The target is a polymerase beta nucleotidyltransferase domain-containing protein from Bacteroidota.

Target sequence: MKELRLDIKPRAHITRYVFGSAVYSDTPSDIDVAIIYDRQYVSVEDAIAYRRALVNEMRVLNSMMIDAILLSMEEEMEMAFLENAKYLAF

Starting nanobody, numbered sequentially along the chain: QVQLQESGGGLVQAGGSLRLSCAASGNINRNYVMGWYRQAPGKEREFVASISWRGIALYADSVKGRFTISRDNAKNTVYLQMNSLKPEDTAVYYCAVGTPSSRYDPDGEAYWGQGTQVTVSS

In silico complex, binder last:
């Protein structure tokens, strides 16, 4: 798995995961990230701002393209986006 | 391919209401979220509202309680009912259809309408 560099800390009620080729490879071509938040505690605007900041920092620090999805917990339950994917919290 | 047809913008006095519609043609499945963004002069395009296939609606704090998003999956159409309009709501409103990754990335694979002007006079 590729070592990911970032300074942005985990935030209460937001969980972030890496998935895709970065889980299996030390040299992936891009980094796939999933950000899941609890809309009872995190507004949509705050979640969007958190995603933007995370993507911008990771892109600079890792010199790589970052593909980030952002879903509320309810949207993830509907879509089951991570259910069939190997992922790691970071 | 998805093509978007917007309607419903215009000029309205503060306190008034407008209803925006956006009909999508092409293949839209349960992975697509439909929504609305807006851009005022000199500002970045900002999120207004979105609605998932099964009806999970999200709203920007600035519009919560005043705007209602809905969708008709049989018609592939999303609606934005805008009530209690304020001059601060003046902007070009864009319909957007995309996946969870594309809907927040201006260079992503989201589909966008041409925009419809909403002007709220005081």
């Amino acid at each position: 798995m590729k070592e990911l560099r970032l300074d942005i800390k985990p935030r209460a009620h937001i969980t972030r995961y890496v998935f895709g080729s970065a889980v299996y490879s030390d040299t992936p071509s891009d980094i796939d990230v999933a950000i899941i938040y609890d809309r009872q505690y995190v507004s949509v605007e705050d979640a969007i701002a958190y995603r933007r900041a995370l993507v911008n920092e990771m892109r600079v620090l890792n010199s790589m393209m970052i593909d980030a999805i952002l879903l509320s917990m309810e949207e993830e339950m509907e879509m089951a986006f991570l259910e069939n994917a190997k992922y790691l919290a970071f | 391919q998805v093509q978007l047809q917007e309607s419903g913008g215009g000029l309205v006095q503060a306190g008034g209401s407008l209803r925006l519609s956006c009909a999508a043609s092409g293949n839209i499945n349960r992975n697509y979220v439909m929504g609305w963004y807006r851009q005022a002069p000199g500002k970045e395009r900002e999120f207004v509202a979105s609605i998932s296939w099964r009806g999970i609606a999200l709203y920007a704090d600035s519009v919560k309680g005043r705007f209602t998003i809905s969708r008709d999956n049989a018609k592939n159409t999303v609606y934005l009912q805008m009530n209690s309009l304020k001059p601060e709501d003046t902007a070009v409103y864009y319909c957007a259809v995309g996946t969870p990754s594309s809907r927040y990335d201006p260079d992503g694979e989201a589909y966008w309408g041409q925009g419809t002007q909403v002007t709220v006079s005081s």

All structures and changes in binding described here are computed predictions, and none has been measured.

## Step 1: Tyr104Ile

The binder's Tyr104, in CDR3, packs against target residues Ile48, Arg51 and Leu70. The predicted outcome of Tyr104Ile for engagement of the target is a loss. The variant has no reliable pose, so its contacts cannot be read. A short, branched side chain may fit poorly where the ring lies, and the starting design stays.

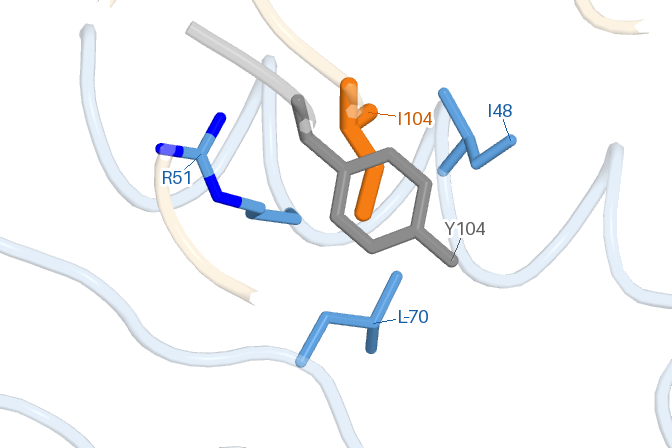
Tyr104Ile beside target Ile48, Arg51 and Leu70, with the old side chain in gray, the new one in orange and target residues in blue. The close-ups each come from a single predicted structure, whose polar contacts are dashed; the text follows the consensus of the predictions, so the two can differ.

## Step 2: Arg103His

Arg103 in the binder's CDR3 forms a salt bridge with target Glu75 and a hydrogen bond to the backbone of target Leu70. With Arg103His, the binder is predicted to underperform the best design so far. Its placement on the target is uncertain. Histidine is shorter and mostly uncharged, but that does not establish that the position needs arginine's bonds. The mutation is dropped.

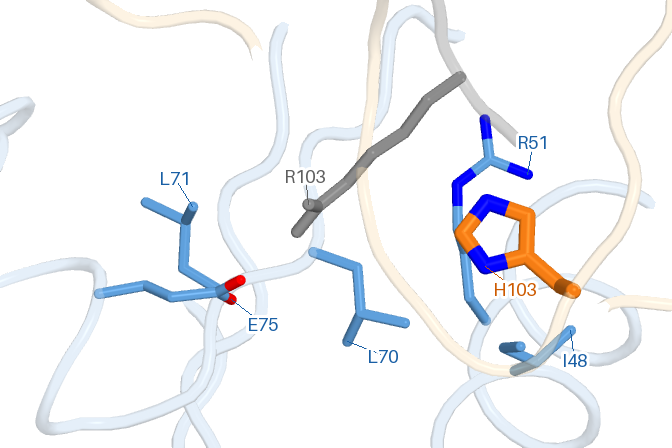
Arg103His near target Leu70, Leu71 and Glu75, with the variant laid onto the earlier design's pose.

## Step 3: Ile56Thr and Ser101Phe

The binder's Ile56, in CDR2, rests on target Glu74, Glu75 and Glu78, while Ser101 in CDR3 lies against target Ile69. When introduced together, Ile56Thr and Ser101Phe impair predicted binding. No dependable pose emerges. Threonine may offer too little nonpolar surface to the glutamate stems, though the two mutations cannot be judged separately here. Neither is kept.

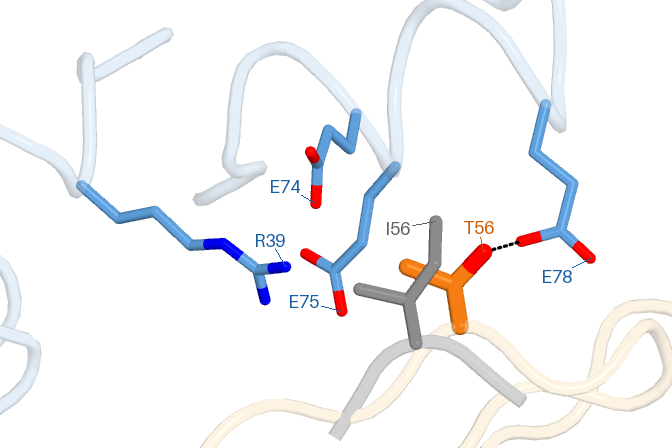
Ile56Thr with target Arg39, Glu74, Glu75 and Glu78.

## Step 4: Ser52Lys and Ala57Trp

In the binder's CDR2, Ser52 hydrogen-bonds to target Glu78, and the backbone of Ala57 bonds to target Arg39. The computed outcome of Ser52Lys with Ala57Trp is a loss, and the complex cannot be modelled with confidence. Lysine suits a glutamate in charge, but both replacements are much larger and could crowd a loop that sits close to the target. Both are discarded.

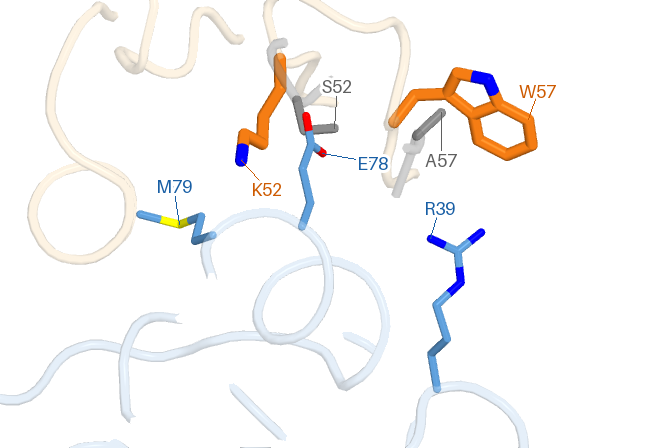
Ser52Lys and Ala57Trp with target Arg39, Glu78 and Met79.

## Step 5: Val33Ile and Arg54Gly

The binder's Val33, in CDR1, only grazes target Met79. Arg54 in CDR2 leans on target Glu78 and bonds to it through the backbone. With Val33Ile and Arg54Gly, the binder is predicted to outperform the best design so far by a wide margin.

Gly54 retains the backbone bond, and Ile33 lightly touches target Leu71, Glu75 and Met79. The binder's Ile56 comes off Glu78, while its Pro100 gains a backbone-to-backbone hydrogen bond with Leu70 on a target strand. Glycine may relax CDR2, or isoleucine may fill a small nonpolar gap, but the credit cannot be divided. Both mutations are carried forward.

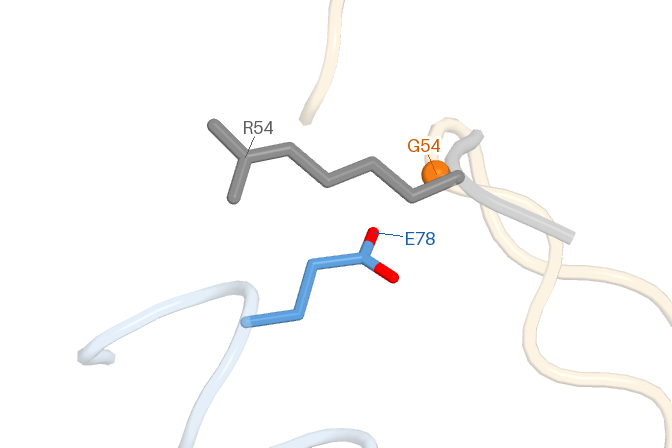
Arg54Gly beside target Glu78.

## Step 6: Leu58Arg

Leu58 in the binder's CDR2 packs against target Arg39 and Val44. When introduced into this binder, Leu58Arg severely impairs predicted binding. The variant finds no convincing pose. The likely problem is that it puts a positive charge beside Arg39 while taking a nonpolar partner from Val44. Leucine stays.

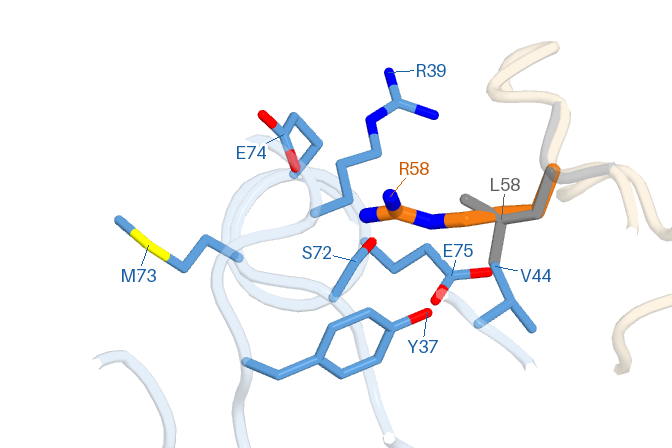
Leu58Arg near target Tyr37, Arg39 and Val44, with the variant laid onto the earlier design's pose.

## Step 7: Ala57His and Pro100Gly

The binder's Ala57 makes its backbone bond to target Arg39. Pro100 in CDR3 sits against target Ile69, Leu71 and Met79 and pairs with the backbone of Leu70. The predicted outcome of Ala57His with Pro100Gly is a large loss, leaving the binding geometry unresolved. Glycine removes both a nonpolar ring and a restraint on the loop, although histidine's bulk could also contribute. Neither mutation is retained.

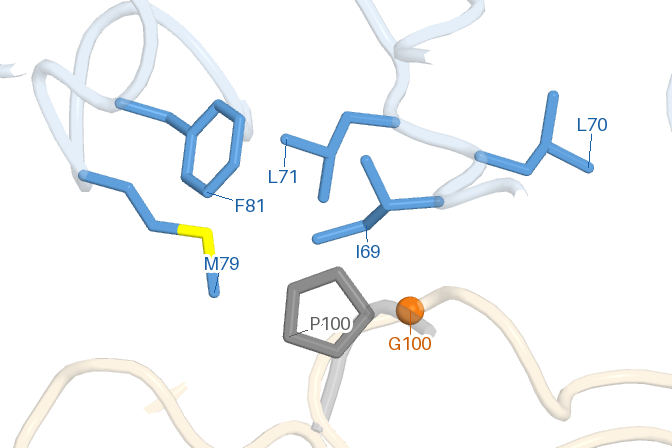
Pro100Gly with target Ile69, Leu70, Leu71, Met79 and Phe81.

## Step 8: Ala57Ser and Tyr104Asp

The binder's Ala57 bonds to target Arg39. Its Tyr104 covers target Ile48, Arg51 and Leu70, and now also has a backbone hydrogen bond to Arg51. With Ala57Ser and Tyr104Asp, the binder is predicted to perform about like the best design so far.

Ser57 preserves the Arg39 bond. Asp104 packs only on Ile48, but the binder's Ser101 picks up a backbone bond to Arg51. That bond, and perhaps a negative charge near the arginine, may offset the missing ring, which is apparently not indispensable. With no gain, the pair is set aside.

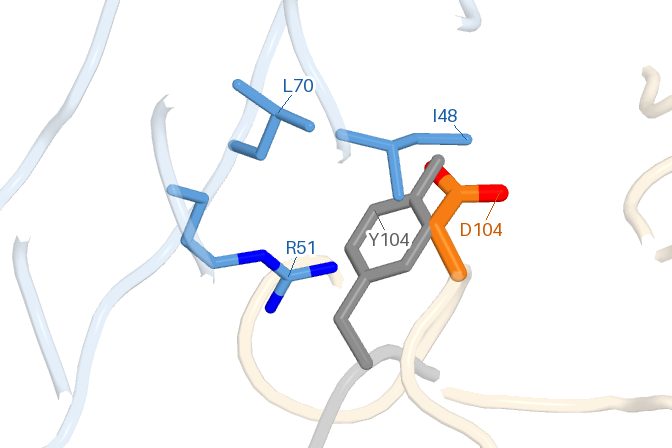
Tyr104Asp with target Ile48, Arg51 and Leu70.

## Step 9: Thr99Asn

Thr99 in the binder's CDR3 has no consistent contact with the target. When introduced, Thr99Asn impairs predicted binding. Asn99 makes no lasting contact either, but neighboring Pro100 loses its backbone bond to target Leu70, while the binder's Ile56 returns to target Glu78. The effect is probably indirect, through the shape of CDR3. Threonine stays.

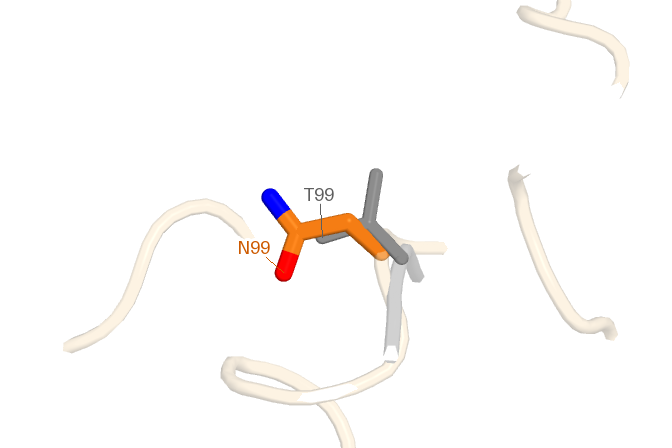
Thr99Asn, with no target residue close enough to be drawn.

## Step 10: Gly55Gln and Leu58Arg

In the binder's CDR2, Gly55 just brushes target Glu78, and Leu58 lies on target Arg39 and Val44. The computed outcome of Gly55Gln with Leu58Arg is a large loss, with no trustworthy pose. Leu58Arg does comparable harm alone, so it could account for the result, and little is learned about glutamine. Both are dropped.

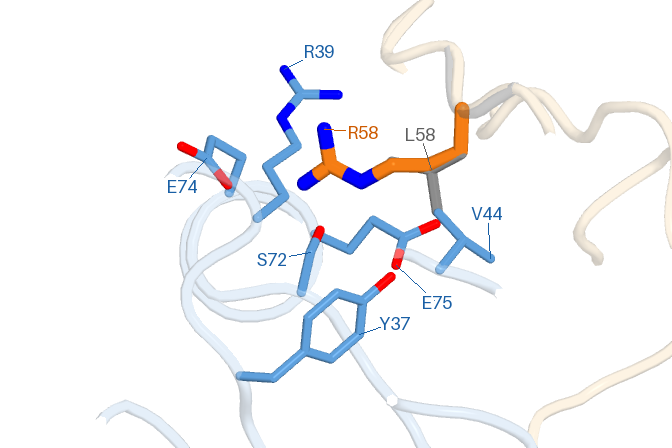
Leu58Arg near target Tyr37, Arg39 and Val44, shown by laying the variant onto the earlier design's pose.

## Step 11: Gly54Trp

The binder's Gly54 holds target Glu78 through a backbone hydrogen bond. With Gly54Trp, the binder is predicted to fall far below the best design so far, and it has no well-defined position on the target. A broad, rigid ring may obstruct the approach to Glu78 or strain the CDR2 turn. Glycine is kept.

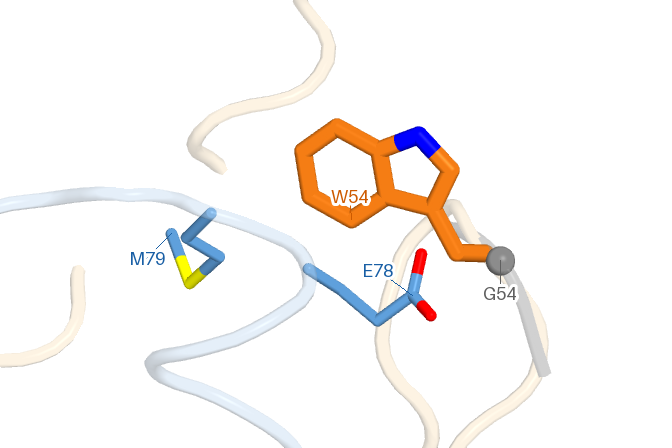
Gly54Trp with target Glu78 and Met79.

## Step 12: Tyr59Phe and Ser101Phe

Tyr59 in the binder's CDR2 makes glancing contact with target Val44 and Glu45, and Ser101 in CDR3 packs on target Ile69. When introduced together, Tyr59Phe and Ser101Phe improve predicted binding.

Phe59 only skims Val44, but Phe101 spreads across target Phe19, Asp67, Ile69 and Phe81. The binder's Pro100 loses its backbone bond to target Leu70. Covering this largely hydrophobic patch is a plausible source of the gain, although Ser101Phe is not tested alone. Its loss in step 3 may reflect Ile56Thr or the earlier background. Both mutations are carried forward.

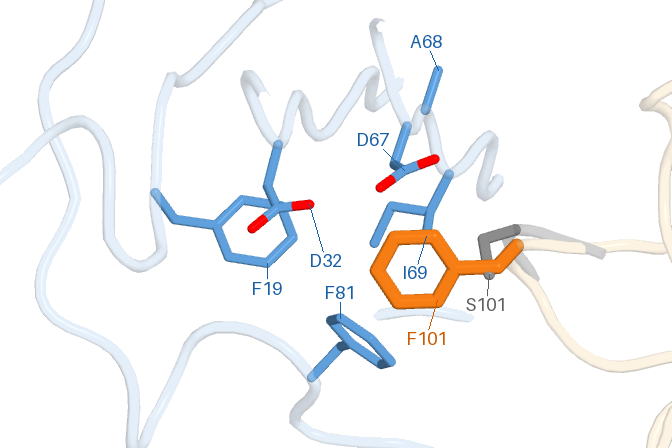
Ser101Phe with target Phe19, Asp67, Ile69 and Phe81.

## Step 13: Asn31Ala and Ile56Asn

The binder's Asn31, in CDR1, scarcely reaches target Met79, while Ile56 rests on target Glu74 and Glu75. The predicted outcome of Asn31Ala with Ile56Asn is a loss.

Ala31 has no stable contact. Asn56 stays on Glu74 and hydrogen-bonds to target Glu78, but leaves Glu75. The binder also loses Leu58's packing on target Arg39 and Tyr104's backbone bond to target Arg51. As in step 3, a polar residue at 56 accompanies a decline, suggesting that nonpolar packing matters even on this acidic surface. Neither mutation is kept.

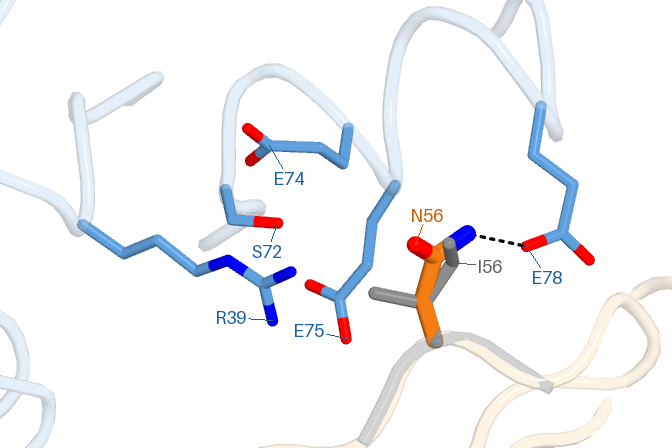
Ile56Asn with target Arg39, Glu74, Glu75 and Glu78.

## Step 14: Tyr104Lys and Asp105Thr

In the binder's CDR3, Tyr104 packs on target Ile48, Arg51 and Leu70 and bonds to Arg51 through its backbone. Asp105 touches Arg51 only lightly. With Tyr104Lys and Asp105Thr, the binder is predicted to underperform the best design so far by a large margin.

Lys104 holds no steady contact, Thr105 remains marginal, and the binder's Ile56 regains target Glu78. Adding a positive charge and removing a negative one beside Arg51 probably compounds the lost packing, in contrast to the aspartate tolerated in step 8. The pair is discarded.

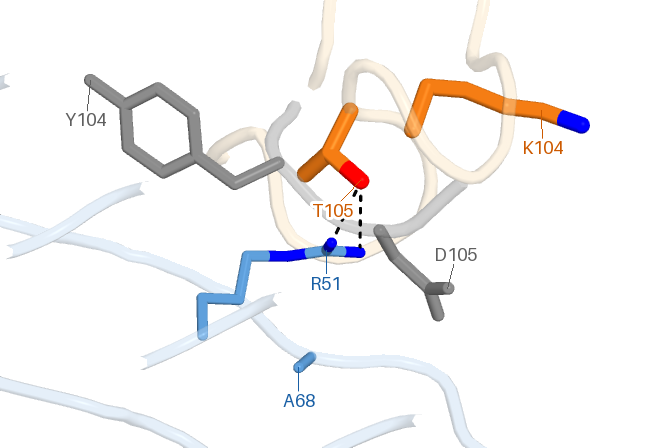
Tyr104Lys and Asp105Thr with target Arg51 and Ala68, with the old binder laid onto the new pose.

## Step 15: Phe101Met and Asp105Gln

The binder's Phe101 covers target Phe19, Asp67, Ile69 and Phe81, and Asp105 grazes target Arg51. When introduced together, Phe101Met and Asp105Gln impair predicted binding.

Met101 keeps Asp67 and Ile69 but misses the target's phenylalanines. Gln105 packs on Arg51, while the binder's Tyr104 loses its backbone bond there. In the framework, Glu44 gains a salt bridge to target Arg52, and Asp61 packs on target Glu45. These additions seemingly fail to repay the lost aromatic contacts or negative charge. Neither mutation is retained.

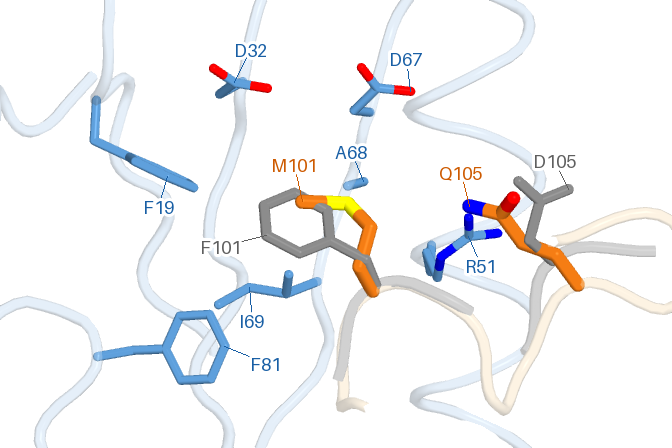
Phe101Met and Asp105Gln with target Phe19, Arg51, Asp67, Ile69 and Phe81.

## Step 16: Pro100Met and Phe101Leu

The binder's Pro100 lies on target Ile69, Leu71 and Met79, beside Phe101 on target Phe19, Asp67, Ile69 and Phe81. The computed outcome of Pro100Met with Phe101Leu is a large loss.

Met100 keeps proline's partners, but Leu101 reaches only Ile69. The binder's Tyr104 separates from target Arg51, while Ile56 picks up target Glu78. Hydrophobicity alone appears insufficient: the loop may need proline's stiffness, phenylalanine's reach or both. The pair is dropped.

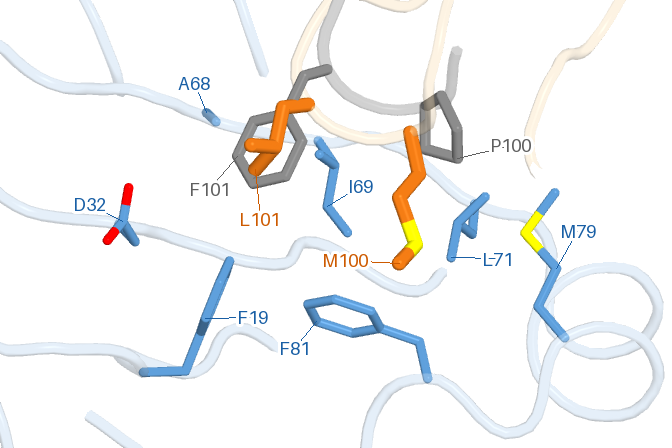
Pro100Met and Phe101Leu with target Phe19, Ile69, Leu71, Met79 and Phe81.

## Step 17: Arg103Leu

The binder's Arg103 still bridges to target Glu75 and bonds to the backbone of target Leu70. With Arg103Leu, the binder is predicted to outperform the best design so far.

Leu103 itself has no consistent target contact. The binder's Pro100 recovers its backbone bond with Leu70, framework Glu44 forms a salt bridge with target Arg52, and framework Ala60 packs on target Glu45. The binder's Tyr104 lets go of target Arg51. Leucine may allow CDR3 to settle differently, though the contacts do not explain why histidine fares worse in the earlier background. The mutation is kept.

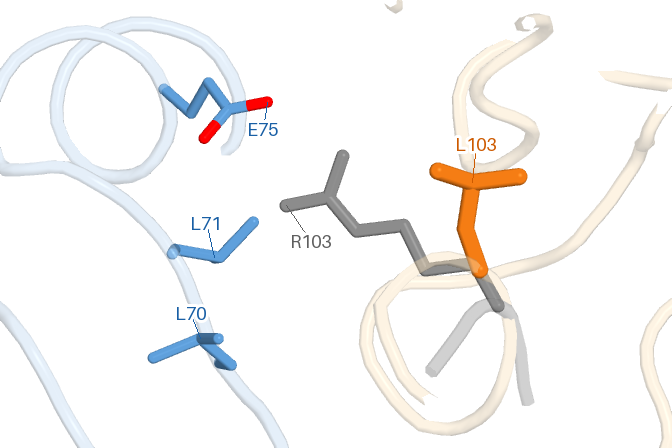
Arg103Leu with target Leu70, Leu71 and Glu75.

## What the target wants

The overall best design carries Val33Ile, Arg54Gly, Tyr59Phe, Ser101Phe and Arg103Leu. It has a confidently modelled interface and is predicted to bind far better than the start.

Final sequence: QVQLQESGGGLVQAGGSLRLSCAASGNINRNYIMGWYRQAPGKEREFVASISWGGIALFADSVKGRFTISRDNAKNTVYLQMNSLKPEDTAVYYCAVGTPFSLYDPDGEAYWGQGTQVTVSS

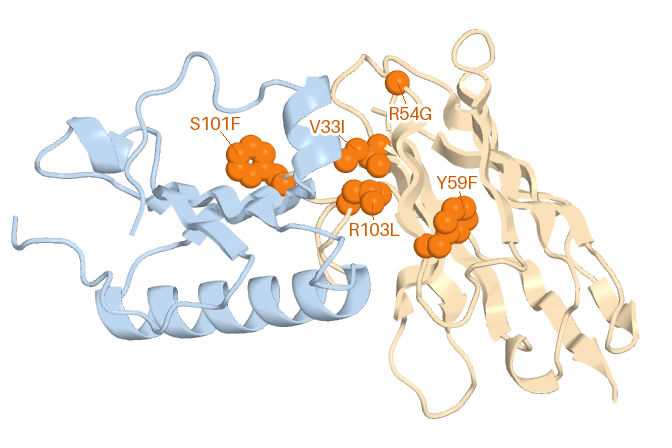
The final complex, with the target in pale blue, the binder in pale orange and side chains that differ from the start as orange spheres.

In the binder's CDR3, the predictions favor rigid Pro100 against target Ile69, Leu71, Met79 and Phe81, with its backbone paired to Leu70. Next to it they favor aromatic Phe101, reaching target Phe19 and Phe81. Tyr104 ends up against target Val44, Ile48 and Leu70 and hydrogen-bonded to Glu75, although a variant with aspartate there holds level. Thr99 and Leu103 are preferred without steady contacts, probably because they shape the loop.

In CDR2, the predictions favor small residues at 52, 54 and 57, where hydrogen bonds reach target Glu78 and Arg39. Nonpolar Ile56 suits target Glu74 and Glu75, and Leu58 suits Arg39 and Val44. The binder's Ile33 adds packing on target Met79, and its Phe47 on Val44 and Ile48. Acidic binder residues meet the target's arginines, with Asp105 at Arg51 and Glu44 and Asp107 at Arg52. Several of these preferences rest on paired mutations, and binder positions 44, 47 and 107 are untested.

The predictions argue against positive charge at binder positions 58 and 104, large side chains at 52 and 57, tryptophan at 54, polar replacements at 56, and giving up the rings at 100 and 101.